Reshaping a nanobody interface on a DNA breaking-rejoining protein

The starting design is a 120-residue nanobody that lies across several strands and adjoining loops of its target, a DNA breaking-rejoining protein from Pseudomonadota. Every structure and effect on binding described here is computed rather than measured.

Target sequence: MKKILLLTLLFWLSGCTMNTTVEQTEVKPQMAEAQHFSGKITGYETANYPFFVKKGQNLNISMATFFPHAYFNILPPQGKEAIFNGSVQGDQFEGVAQETGKYQVQVYMMRAQARRNETIPYQLEIIVGHELPPIQ

Starting design: QVQLQESGGGLVQAGGSLRLSCAASGSISSGWIMGWYRQAPGKEREFVAGITSDDDTNYADSVKGRFTISRDNDTVYLQMNSLKPEDTAVYYCAAHTFIPGATGSKYLYWGQGTQVTVSS

Numbering is sequential along each chain, and residues belong to the nanobody unless assigned to the target. Ile33 in CDR1, Phe47 in the framework, and Thr52 and Asn58 in CDR2 gather around target Phe66. From CDR3, Phe98 rests on target His36, Ser62, Ala64, Gln123 and Glu125. Salt bridges join Asp56, Asp61 and Lys106 to target Lys40, Arg116 and Asp91, respectively. Each trial is compared with the working design, the best found up to that point.

The first trial puts glycine in place of both Asp54, which hydrogen-bonds to target Ser38, and Asn58, which lies against target Phe66. The modelled interface improves, and both mutations are kept. Gly54 reaches target Ser38 through its backbone, Gly58 grazes target Pro121, and Asp56 exchanges its salt bridge for a hydrogen bond to the backbone of target Gly39. Removing the side chains may let CDR2 settle more comfortably against the strands.

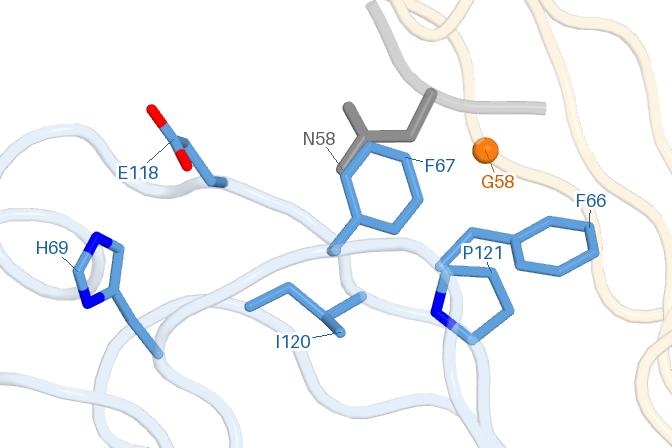
Glycine in place of Asn58 near target Phe66, Phe67 and Pro121, with the old residue in gray, the new in orange and the target in blue. Here and below, any dashes link polar atoms that lie close in one sampled model; the text goes by what most predictions agree on, which may be fewer bonds.

The second trial puts arginine in place of Ser53, a hydrogen-bond partner of target Ser38 and Gln123, and glutamate in place of Asp56, which sits against target Gly39 and Lys40. The variant ranks worse. Arg53 only brushes the serine's partners, while Glu56 stays in contact but loses the bond to target Gly39. Short polar side chains probably fit this spacing better.

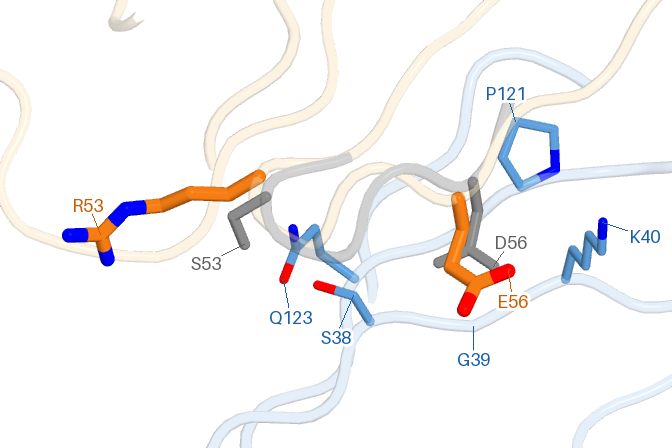
Arginine in place of Ser53 and glutamate in place of Asp56, beside target Ser38, Gly39, Lys40 and Gln123.

Next come tyrosine in place of Gly35, which scarcely meets target Phe66, and asparagine in place of Lys106, which contacts target Met63 and Ala64 and pairs with target Asp91. The predicted effect is negative. Tyr35 packs against target Phe66 and bonds to the backbone of target Thr65, but Asn106 makes only glancing contacts and the nanobody shifts. Either the lost salt bridge or the added bulk could be responsible.

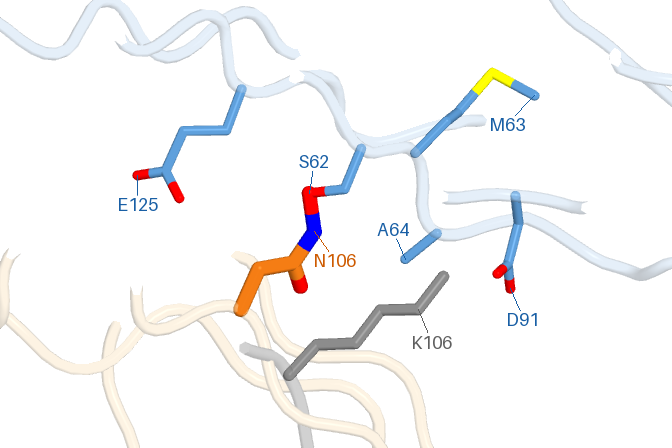
Asparagine in place of Lys106, with target Met63, Ala64 and Asp91.

The fourth trial combines glutamate in place of Asp56, the partner of target Gly39 and Lys40, with phenylalanine in place of Gly58, at the edge of target Pro121. The design ranks far worse. No reliable binding arrangement is predicted, so crowding by the aromatic ring is only a conjecture.

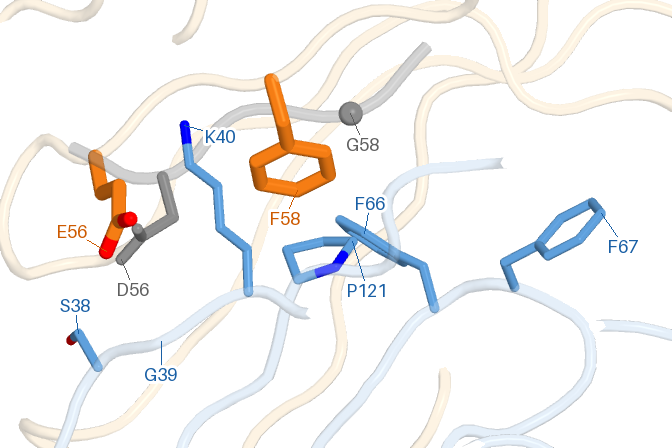
Glutamate in place of Asp56 and phenylalanine in place of Gly58, near target Lys40, Phe66, Phe67 and Pro121.

The fifth trial has aspartate in place of Ser30, which hydrogen-bonds to target His36, and proline in place of Ala95, which lightly touches target Phe66. The modelled interface deteriorates. Neither new residue holds a steady contact, and the nanobody moves, separating Ile33 from target Pro121 and His96 from target Ala64. The missing bond may matter, or proline may distort the base of CDR3.

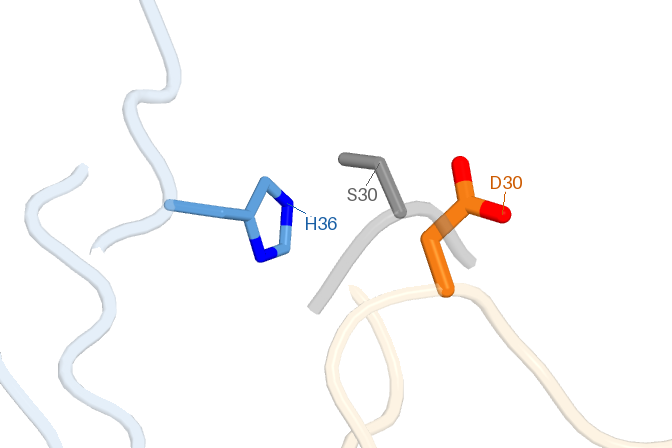
Aspartate in place of Ser30, beside target His36.

Asparagine in place of Thr52 is then paired with proline in place of Gly58. The threonine rests on target Pro121 and Tyr122, and the glycine just reaches the former. The predicted effect is strongly negative. The nanobody cannot be placed with confidence, leaving no contacts to explain the result, although proline could restrict a backbone that needs freedom.

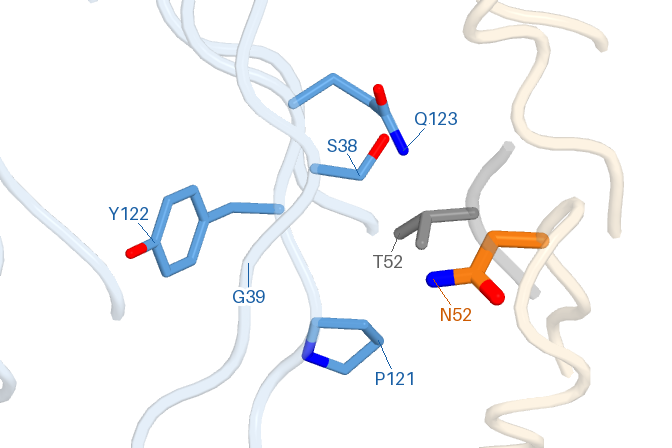
Asparagine in place of Thr52, with target Ser38, Pro121 and Tyr122.

The seventh trial puts isoleucine in place of His96, which lies on target Ala64 and Phe66, and glycine in place of Thr103, which skims target Asn60 and Ile127. This variant ranks better and becomes the working design. Ile96 keeps the same nonpolar partners, while the backbone of Gly103 hydrogen-bonds to target Asn60 and Gln92, and that of Gly104 to target Glu125. Thr52 and Asp56 take over from Gly54 in bonding to target Ser38. A better hydrophobic match and a closer backbone approach are both plausible contributions.

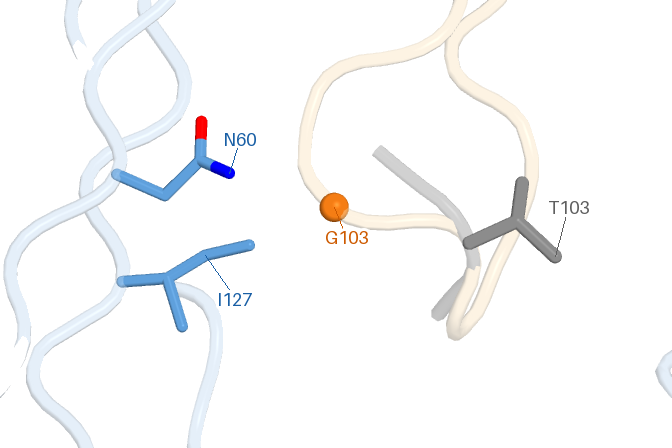
Glycine in place of Thr103 near target Asn60 and Ile127, with the earlier nanobody overlaid on the new pose.

The eighth trial uses asparagine in place of Gly58, in faint contact with target Thr119 and Pro121, and tyrosine in place of Ile96, which covers target Ala64 and Phe66. The modelled interface deteriorates sharply. Asn58 bonds to the backbone of target Thr119 and Tyr96 additionally reaches target Thr65, but Thr52 leaves target Tyr122 and Asp56 loses its bond to target Ser38. The larger residues may gain contacts at their neighbors' expense.

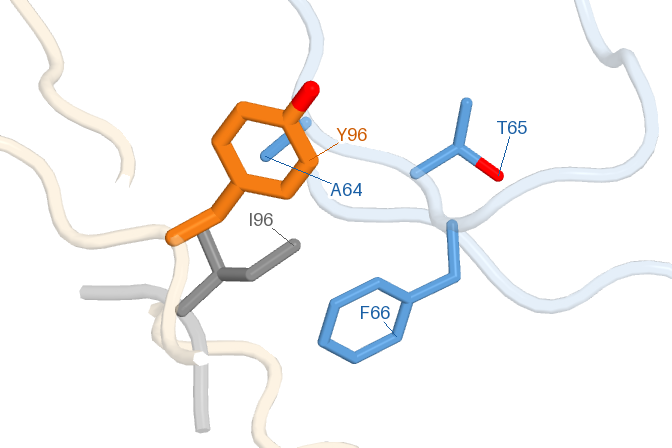
Tyrosine in place of Ile96, with target Ala64, Thr65 and Phe66.

The ninth trial restores two starting residues: asparagine in place of Gly58, beside target Thr119 and Pro121, and threonine in place of Gly103, whose backbone bonds to target Asn60 and Gln92. It ranks worse. Asn58 again bonds to target Thr119, but position 103 loses its backbone bonds and Gly104 its bond to target Glu125. This suggests that at least one of the two glycines is useful.

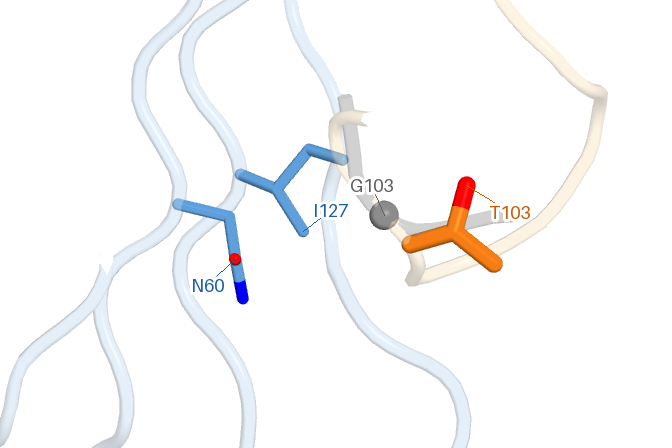
Threonine in place of Gly103, near target Asn60 and Ile127.

The tenth trial puts asparagine in place of Gly31, which grazes target His36 and Gln123, and lysine in place of Tyr107, which has no lasting target contact. The predicted effect is positive, and both mutations enter the working design. Asn31 lies against target His36 and hydrogen-bonds to it, while Ser30 gives up that bond. Lys107 finds no steady partner. Asn31 offers the more visible explanation, but an indirect contribution from the lysine cannot be excluded.

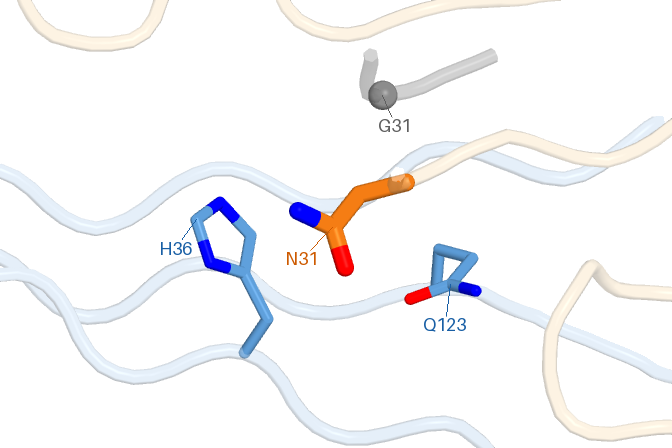
Asparagine in place of Gly31, with target His36 and Gln123.

Valine in place of Gly58, on the fringe of target Thr119 and Pro121, is next combined with asparagine in place of Gly104, whose backbone bonds to target Ser62 and Glu125. The result ranks far worse. Val58 meets target Phe67 and Pro121, while Ile33 and Thr52 lose that proline. Asn104 bonds to target Ile61 and Gln92 instead of the glycine's partners. Added side chains may disturb the close fit of either loop.

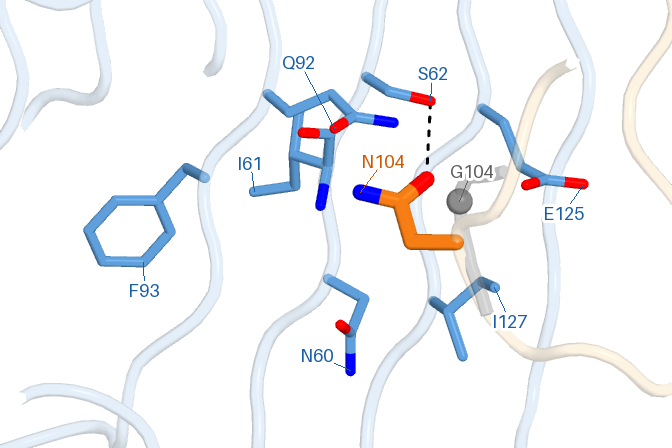
Asparagine in place of Gly104, among target Asn60, Ile61, Ser62, Gln92 and Glu125.

The twelfth trial has tyrosine in place of Ile33, which nestles among target Ala64, Phe66 and Pro121, and serine in place of Ile99, which lacks a stable target contact. Here the predicted effect is strongly negative, and no dependable pose emerges. Tyrosine may be too large for the site, or Ile99 may support the shape of CDR3.

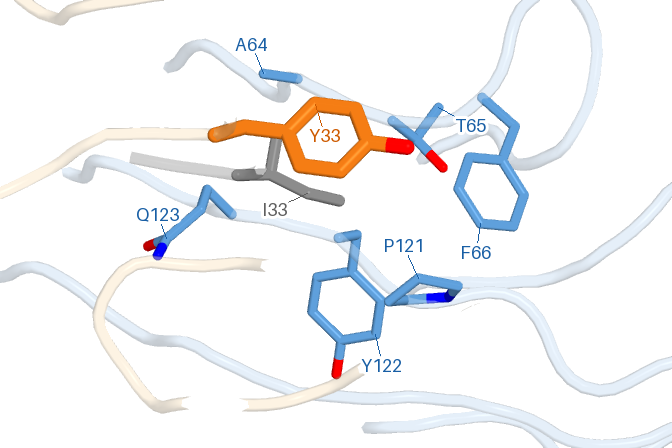
Tyrosine in place of Ile33, with target Ala64, Phe66 and Pro121.

The thirteenth trial puts isoleucine in place of Thr52 and phenylalanine in place of Tyr59. The threonine bonds to target Ser38 and lies along target Pro121 to Gln123, while the tyrosine brushes target Thr119. The modelled interface deteriorates greatly. Phe59 gains a backbone bond to target Thr119, but Ile52 retains only target Pro121, and Asn31 loses target His36. Loss of the small, hydroxyl-bearing threonine is a plausible cause, consistent with the earlier asparagine trial.

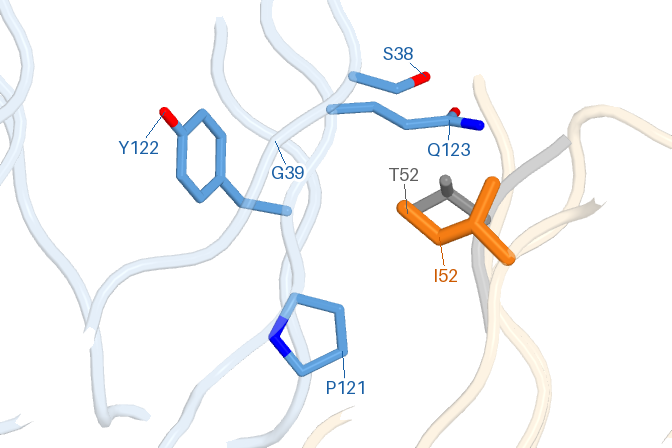
Isoleucine in place of Thr52, with target Ser38, Pro121, Tyr122 and Gln123.

Valine in place of Gly50 and proline in place of Tyr59 alter residues that only just reach target Pro121 and Thr119, respectively. The ranking is essentially unchanged, and neither mutation is kept. Val50 packs against target Phe66 and Pro121, Pro59 has no steady contact, and Ile33 and Thr52 lose their respective interactions with target Pro121 and Ser38. Gains and losses appear to cancel.

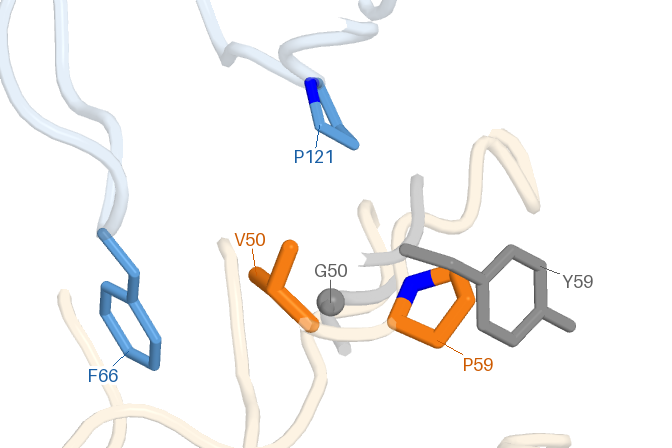
Valine in place of Gly50 and proline in place of Tyr59, near target Phe66 and Pro121.

The fifteenth trial puts asparagine in place of Gly58, still skirting target Thr119 and Pro121, and valine in place of Ala94, which rests on target Phe66. It ranks worse. Val94 keeps that contact, and Asn58 bonds to target Thr119 and packs against target Pro121, which Ile33 loses. Every replacement of Gly58 accompanies a decline, suggesting that a side chain here hinders seating, although none is tested alone.

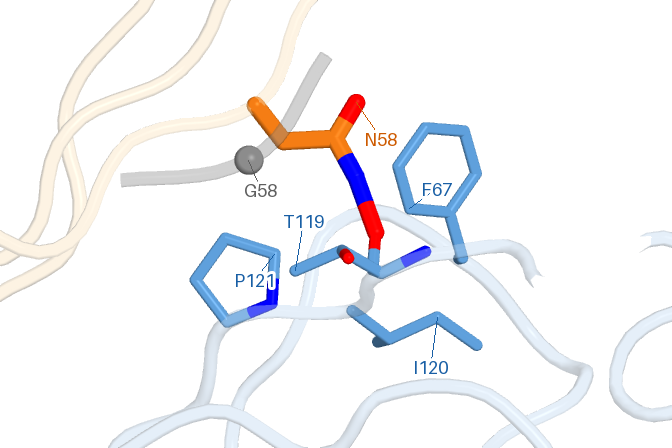
Asparagine in place of Gly58, with target Phe67, Thr119 and Pro121.

The best design overall comes from the tenth trial and carries Asn31, Gly54, Gly58, Ile96, Gly103 and Lys107. It ranks far better than the start, with a moderately confident predicted interface.

Final design: QVQLQESGGGLVQAGGSLRLSCAASGSISSNWIMGWYRQAPGKEREFVAGITSGDDTGYADSVKGRFTISRDNDTVYLQMNSLKPEDTAVYYCAAITFIPGAGGSKKLYWGQGTQVTVSS

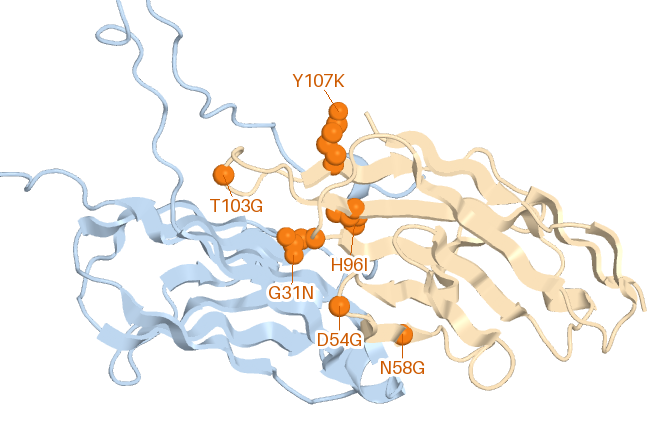
The final complex, with the target in pale blue, the nanobody in pale orange and side chains that differ from the start as orange spheres.

Although paired mutations leave individual contributions uncertain, the predictions favor a hydrophobic center in which Ile33, Tyr37, Phe47, Ala94 and Ile96 surround target Phe66, with aromatic Phe98 spanning the neighboring strands. Around it they favor short polar side chains: Asn31 at target His36, Thr52 and Asp56 at target Ser38, and Ser53 at target Gln123. Lys106 supplies a positive charge opposite target Asp91. Glycine is preferred at nanobody position 58, and at 103 and 104, where the backbone makes the hydrogen bonds. The predictions discourage filling those glycine sites, lengthening residues 53 and 56, replacing Thr52, or placing tyrosine at 33 or 96, even where a substitution adds local contacts.